# Reading substitutions in a minibinder against acylphosphatase

The target is acylphosphatase from *Aminomonas paucivorans*.

Target sequence: MDRKRPEPQLLCRRFLVEGRVQGVGFRRAGAEMARGLGLDGWIRNRGDRVEVLVQGAPEAVGAFARWLAQGPPWARVGCVKTWEEHPVPSGFCILPSVEEEDG

Starting binder: SHEEVKRRIREFLKDDPELLRRFEAAFNAGNFDEAHEELFKKFEEVRGDEANELMDDFVPMLIELAQQ

Modelled complex:
Amino acid sequence: MDRKRPEPQLLCRRFLVEGRVQGVGFRRAGAEMARGLGLDGWIRNRGDRVEVLVQGAPEAVGAFARWLAQGPPWARVGCVKTWEEHPVPSGFCILPSVEEEDG
Amino acid sequence: SHEEVKRRIREFLKDDPELLRRFEAAFNAGNFDEAHEELFKKFEEVRGDEANELMDDFVPMLIELAQQ
Repeated sequence: MDRKRPEPQLLCRRFLVEGRVQGVGFRRAGAEMARGLGLDGWIRNRGDRVEVLVQGAPEAVGAFARWLAQGPPWARVGCVKTWEEHPVPSGFCILPSVEEEDG
Repeated sequence: SHEEVKRRIREFLKDDPELLRRFEAAFNAGNFDEAHEELFKKFEEVRGDEANELMDDFVPMLIELAQQ
């Protein structure tokens, strides 16, 4: 019997989140959400924004993106930029803050 | 623990006794939206890794308390 198993389909997407998104527990809530959805990636503060990358099953990435538009209770999410990224290693972590770059 | 987070908040606000009083009054009355807003005022002035870590611990505590 010759049966090929389809390769797992993974999406890897990065998000740059603007608004009242720091000082509201966003990174910890995002890490908990991503881990609960089985997503790999990372979350960090970049300047005044939150930057997050998630990788996993398309439905899990979609669920995370929908949550991201709301954030934790005291967040006020505004503009969210998003784009595809190259795959990353497994695991989810909170990264050190970085400076906002022009452009 | 909730008590350790409260200790860190008092240290964070130690140089602004009026803000600390307003924060504590709101928090002890269960006015968690107001309590968050008062601490957030100080967060916006200070920023930095320590302030971010404090807020990362404080907000889940508020959410837990608000659900009781």

Every structure and outcome here is a computer prediction, and none comes from an experiment.

## F43L and N52D

The starting binder is our first reference. Its Phe43, in helix 3, rests against the target's Gln22 and Gly23, and its Asn52, in helix 4, hydrogen-bonds to the target's Asn45. With F43L and N52D, the modelled interaction gets weaker. Asp52 keeps the hydrogen bond, but Leu43 reaches only Gly23. Lost packing is plausibly the cost, though the added charge could also matter.

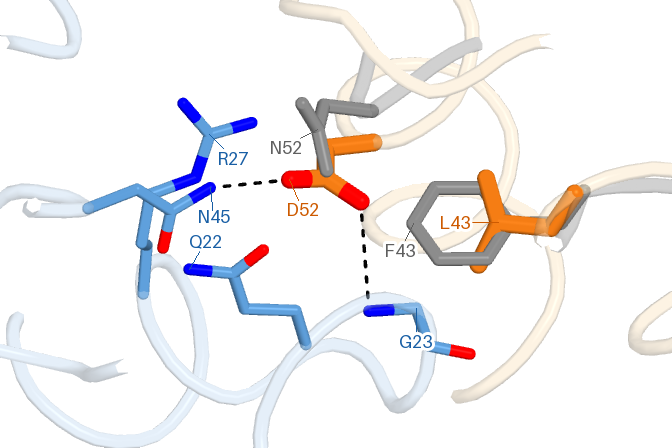
F43L and N52D near target Gln22, Gly23 and Asn45, with old side chains gray, new ones orange and target residues blue. Each close-up shows one of several predicted models, with close polar atoms joined by dashes; only those that persist from model to model count as bonds in the text.

## D56E and L62Y

In helix 4, Asp56 forms a salt bridge with target Arg27 and a backbone hydrogen bond with Arg28, while Leu62 lies against target Trp74. This mutant leaves the modelled interaction about the same, so the reference stays. Glu56 keeps the bridge and bonds to the target's backbone at Phe26 and Arg28; Tyr62 still meets Trp74. Both substitutions preserve the key chemistry, which may explain the tolerance.

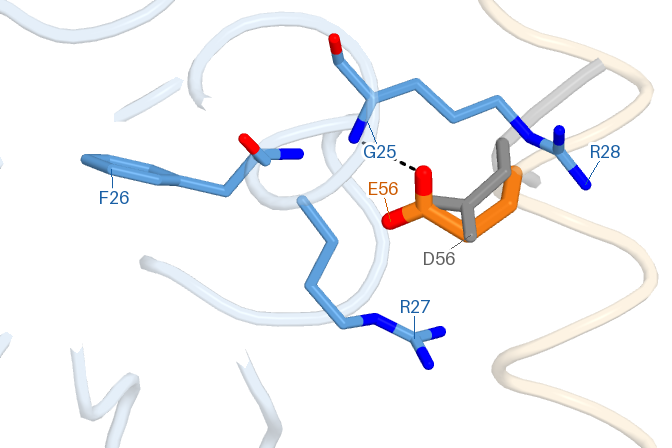
D56E beside target Gly25, Phe26, Arg27 and Arg28.

## D33L and M55R

Asp33, in helix 3, hydrogen-bonds to target Trp74, and Met55, in helix 4, covers target Gly23. The modelled interaction becomes much weaker, and the binder has no reliable placement. Removing a hydrogen bond and putting a charge at a packing site could each contribute.

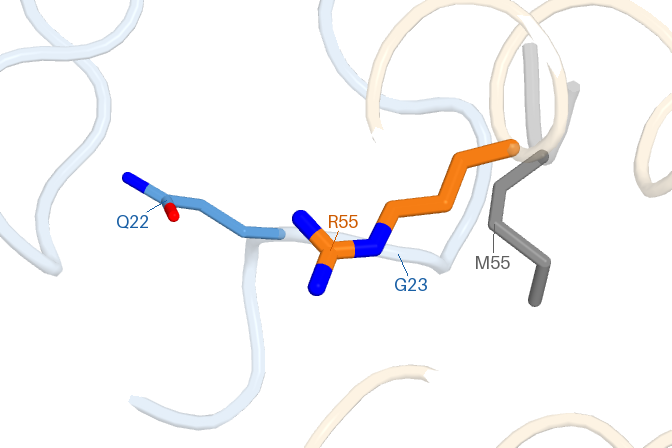
M55R, overlaid on the earlier pose, near target Gln22 and Gly23.

## E37A and F40I

Along helix 3, Glu37 pairs with target Arg20, and Phe40 lies across Arg20 and Gly23. Together these substitutions weaken the modelled interaction. Ala37 makes no lasting contact and Ile40 touches only Gly23. Both have let go of Arg20, which new bonds to target Ser97 apparently cannot offset.

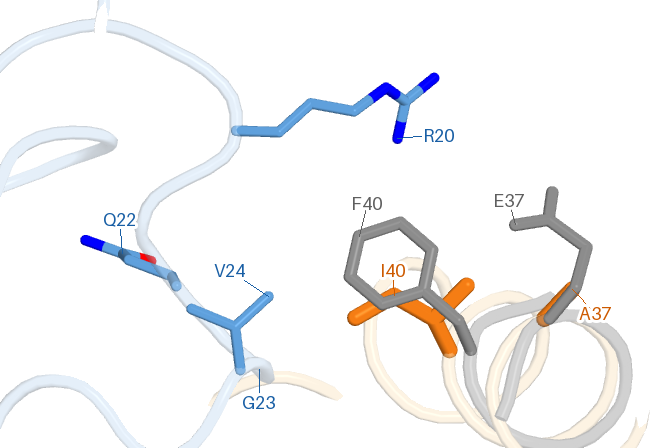
E37A and F40I near target Arg20 and Gly23.

## F40L and R47E

Phe40 again gives up its ring, this time alongside a change at Arg47, a binder loop residue that hydrogen-bonds to target Gln22. The result is a weaker modelled interaction. Leu40 retains both target neighbours, but Glu47 has no stable partner and Asp33 loses its bond to Trp74. Either substitution could be responsible.

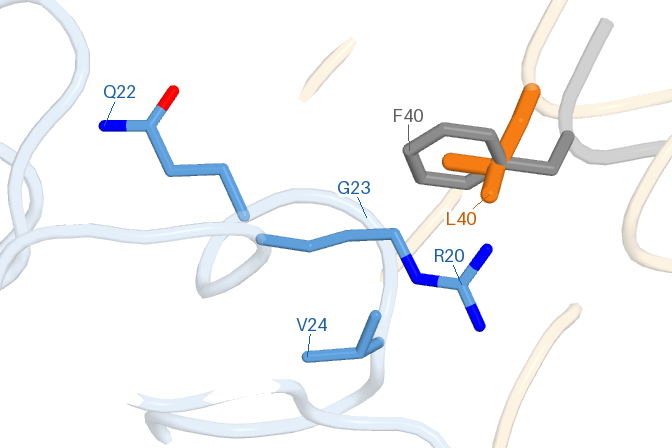
F40L near target Arg20 and Gly23.

## D56R

This substitution reverses the charge of Asp56, the partner of target Arg27. The modelled interaction weakens. The binder adopts a different pose, with Arg56 against target Ala69 and Val77, probably because Arg27 and Arg28 repel a positive side chain.

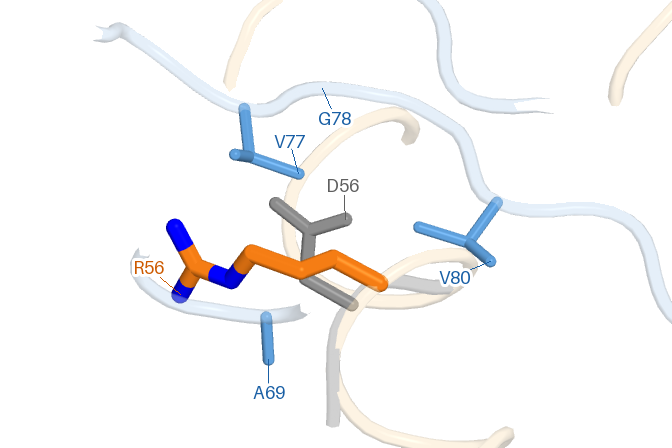
D56R near target Ala69 and Val77, with the old binder overlaid on the new pose.

## F40L and F43V

Phe40 and Phe43 together cover the target's Arg20, Gln22 and Gly23. Replacing both makes the modelled interaction far weaker. No convincing pose emerges, perhaps because two smaller side chains leave too much of this loop uncovered.

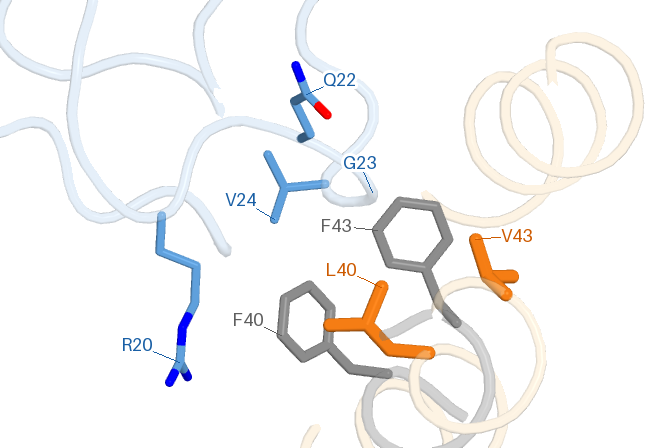
F40L and F43V near target Arg20, Gln22 and Gly23.

## F40H and I63M

Phe40 contacts target Arg20 and Gly23, while Ile63, in helix 4, contacts target Pro73 and Trp74. Here the modelled interaction gets weaker. His40 adds a bond to the backbone of Gln22, but Met63 misses Pro73. Binder Asp57 also loses its bridge to Arg28, and Val59 leaves Val24 and Gly25. These losses along helix 4 may outweigh the gains.

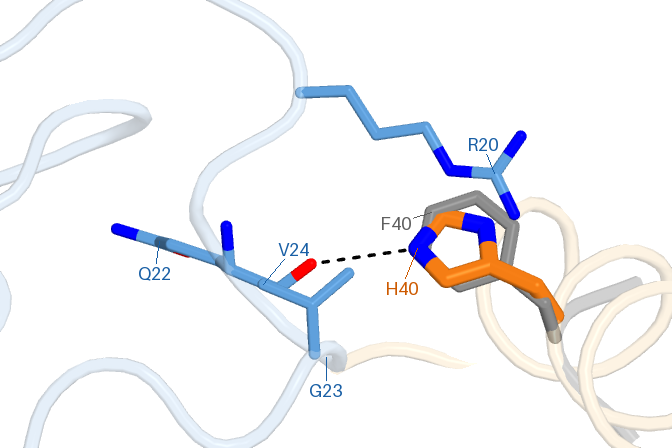
F40H near target Arg20, Gln22 and Gly23.

## I63L

Ile63, against target Pro73 and Trp74, now changes alone. The modelled interaction gets stronger, and this mutant becomes the reference. Leu63 touches the same residues, so the contacts do not explain the gain. Leucine generally suits helices better than isoleucine does, which may help.

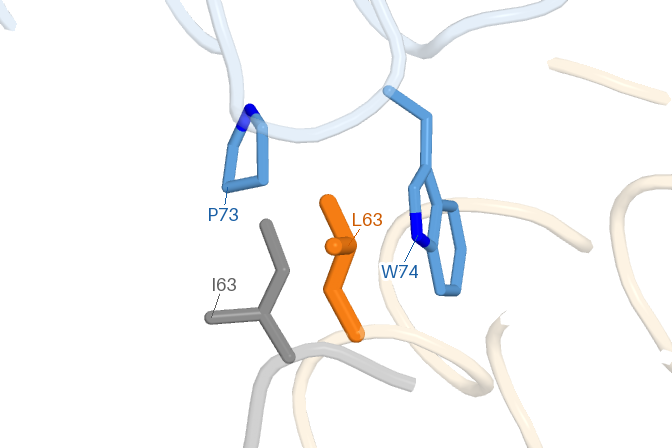
I63L beside target Pro73 and Trp74.

## F40L

With Leu63 in place, this mutant changes only Phe40, the ring over target Arg20 and Gly23. A weaker modelled interaction follows. Leu40 keeps both neighbours, so the contacts offer no explanation, but a flat aromatic face may suit arginine better than a branched aliphatic chain does.

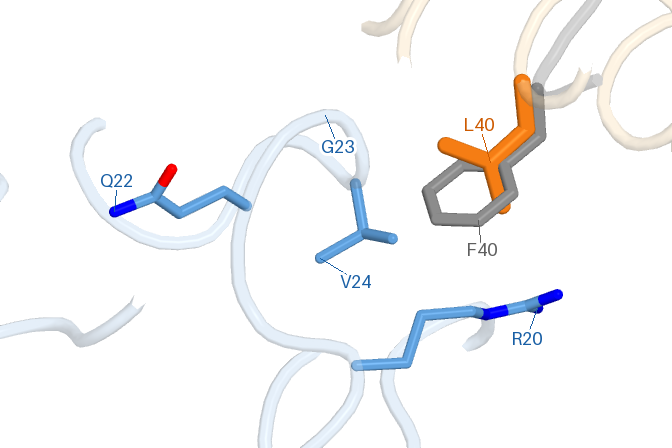
F40L beside target Arg20 and Gly23.

## D56P and L62V

Asp56 bridges to target Arg27, and Leu62 leans on target Trp74. The modelled interaction weakens sharply, with no dependable pose. Proline removes the charge and may distort helix 4, while valine has less reach than leucine. This mutant cannot separate those effects.

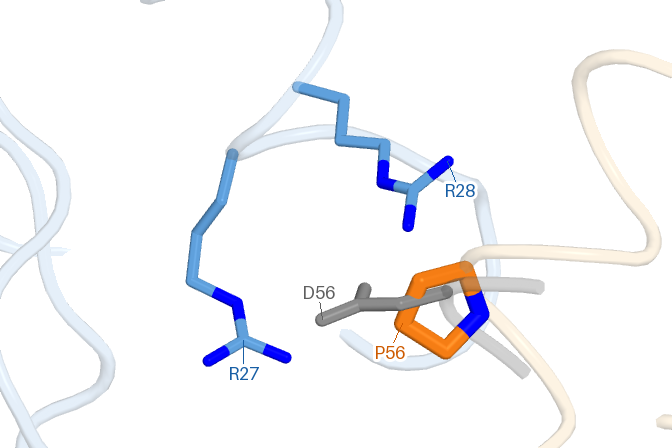
D56P, overlaid on the earlier pose, near target Arg27 and Arg28.

## N52R

Asn52 makes a hydrogen bond to target Asn45. With arginine there, the modelled interaction is weaker. Arg52 instead bonds to target Gln22 and forms a salt bridge with target Asp48. The long side chain may simply fit less well; extra contacts need not improve a design.

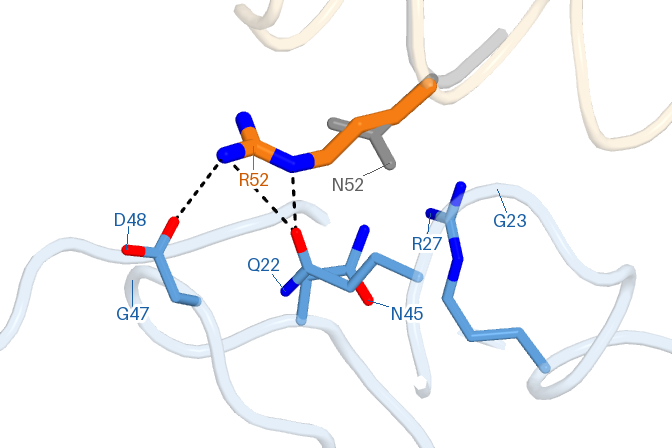
N52R near target Gln22, Asn45 and Asp48.

## F40Y and P60S

Phe40 sits over target Arg20 and Gly23, whereas Pro60, within helix 4, only grazes target Arg28. The modelled interaction becomes much stronger, and both substitutions join Leu63 in the reference.

Tyr40 rests on Arg20, and Ser60 hydrogen-bonds to Arg28. Binder Glu53 gains a bridge to Arg28, Asp56 bonds to the backbone of Gly25, and Asp49 bonds to Ser97, although Leu63 leaves Pro73. Removing proline may let the helix settle while tyrosine preserves an aromatic face, but neither is tested alone.

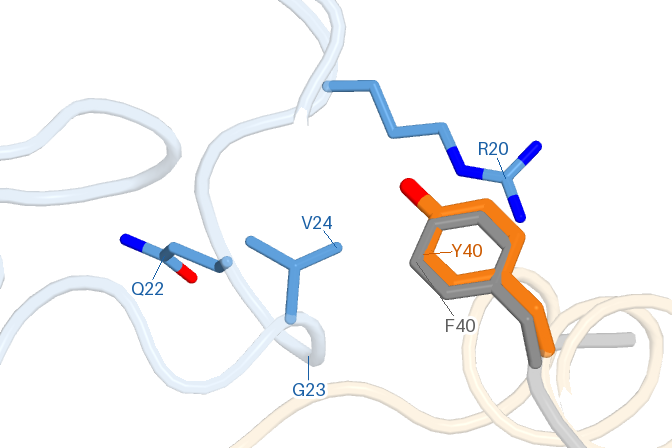
F40Y near target Arg20 and Gly23.

## F32I

Phe32, in helix 3, makes only glancing contact with target Trp74. The modelled interaction is essentially unchanged, and the substitution is not kept. Ile32 does settle against Trp74, but this position seems peripheral.

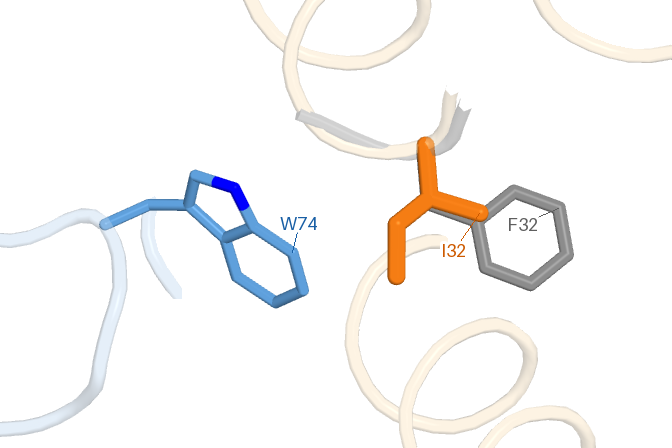
F32I beside target Trp74.

## F43T

Phe43 still covers target Gln22 and Gly23. Threonine makes the modelled interaction much weaker. Thr43 holds no persistent target contact, and binder Asp49 loses its bond to Ser97. This lone substitution suggests that position 43 needs bulk to reach the loop.

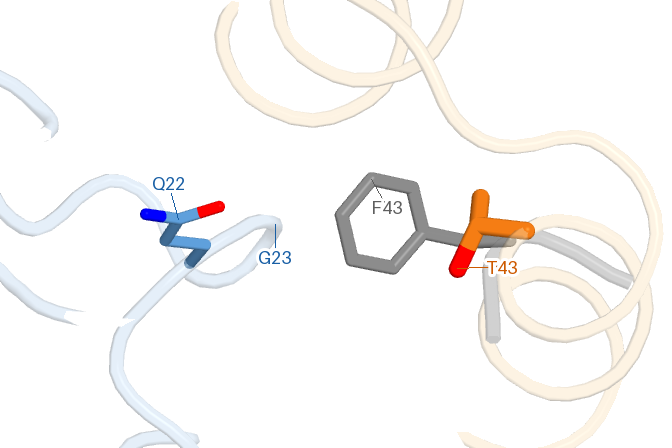
F43T near target Gln22 and Gly23.

## D56N

Asp56 now bonds to the target's Gly25 backbone, bridges to Arg27 and touches Arg28. Its neutral counterpart gives a weaker modelled interaction. Asn56 keeps only the Arg28 contact. Since the shape barely changes, charge is the likely cause, consistent with the results for glutamate and arginine.

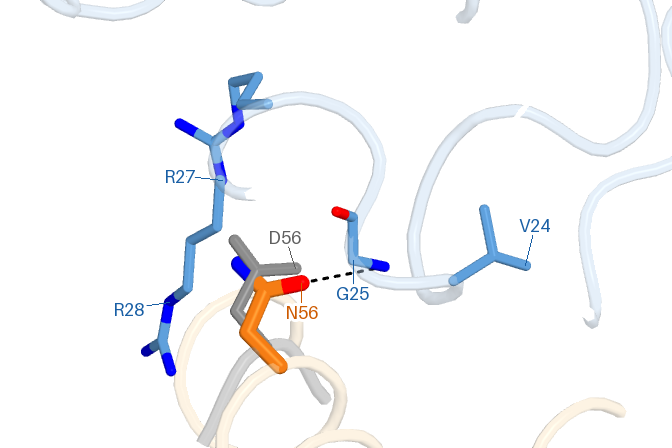
D56N near target Gly25, Arg27 and Arg28.

## F43N and L62Q

Phe43 meets target Gln22 and Gly23, and Leu62 meets target Trp74. Making both polar greatly weakens the modelled interaction. Asn43 scarcely reaches its neighbours, and although Gln62 stays on Trp74, Leu63 loses contact with it. The loss at 43 echoes F43T, but Gln62 may contribute.

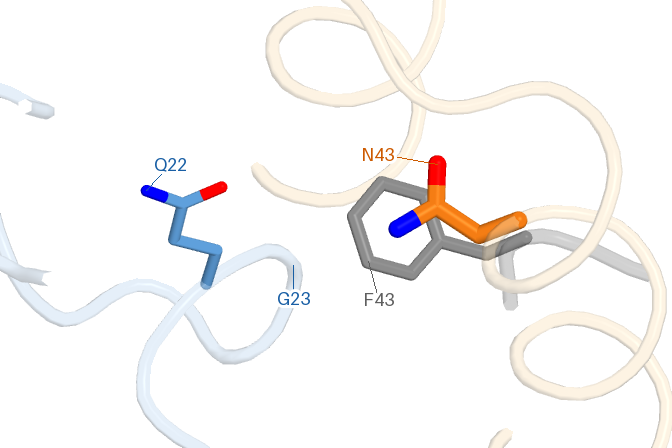
F43N near target Gln22 and Gly23.

## D33A and E37K

Asp33 hydrogen-bonds to target Trp74, and Glu37 now bridges to target Arg20 and Arg76. This mutant's modelled interaction is weaker. Ala33 just brushes Trp74, Lys37 finds no steady partner, and binder Arg47 loses a bridge to target Asp48. The missing hydrogen bond and a positive charge near arginines are both plausible costs.

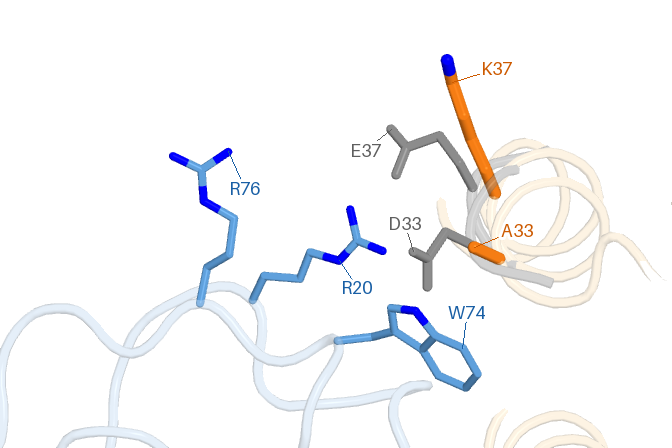
D33A and E37K near target Arg20, Trp74 and Arg76.

## What this target wants from a binder

The best design carries F40Y, P60S and I63L. Its predicted interface is confident, and its modelled interaction is much stronger than the starting binder's.

Final binder: SHEEVKRRIREFLKDDPELLRRFEAAFNAGNFDEAHEELYKKFEEVRGDEANELMDDFVSMLLELAQQ

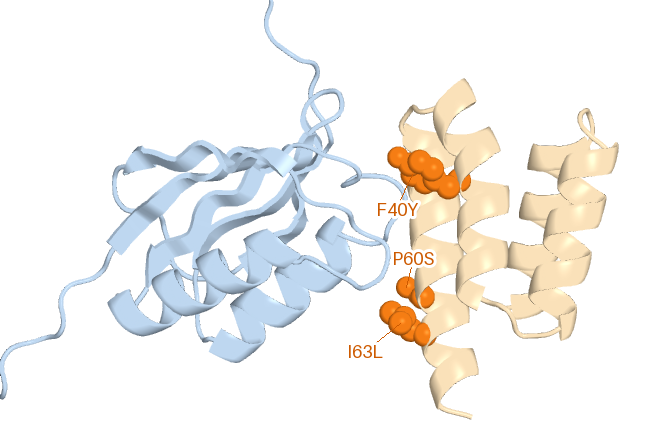
The final complex, with the target pale blue, the binder pale orange and the substituted side chains as orange spheres.

The predictions favor large aromatic side chains over the target loop from Arg20 to Gly23: tyrosine or phenylalanine at binder position 40 and phenylalanine at 43, with Met55 alongside. Target Trp74 takes nonpolar packing from binder Val59, Leu62 and Leu63, with His36 and a hydrogen bond from Asp33 completing that patch.

They also favor acids facing the target's arginines. Binder position 56 needs a negative charge for Arg27, Glu53 and Asp57 meet Arg28, and Glu37 meets Arg20 and Arg76. Serine at 60, tested only with Tyr40, offers Arg28 a hydrogen bond.

On this computed evidence, avoid shrinking positions 40 and 43, neutralizing or reversing the charge at 56, and placing arginine at 52. Proline within helix 4 and positive charges at 37 or 55 also look unfavorable, though those changes are seen only in pairs.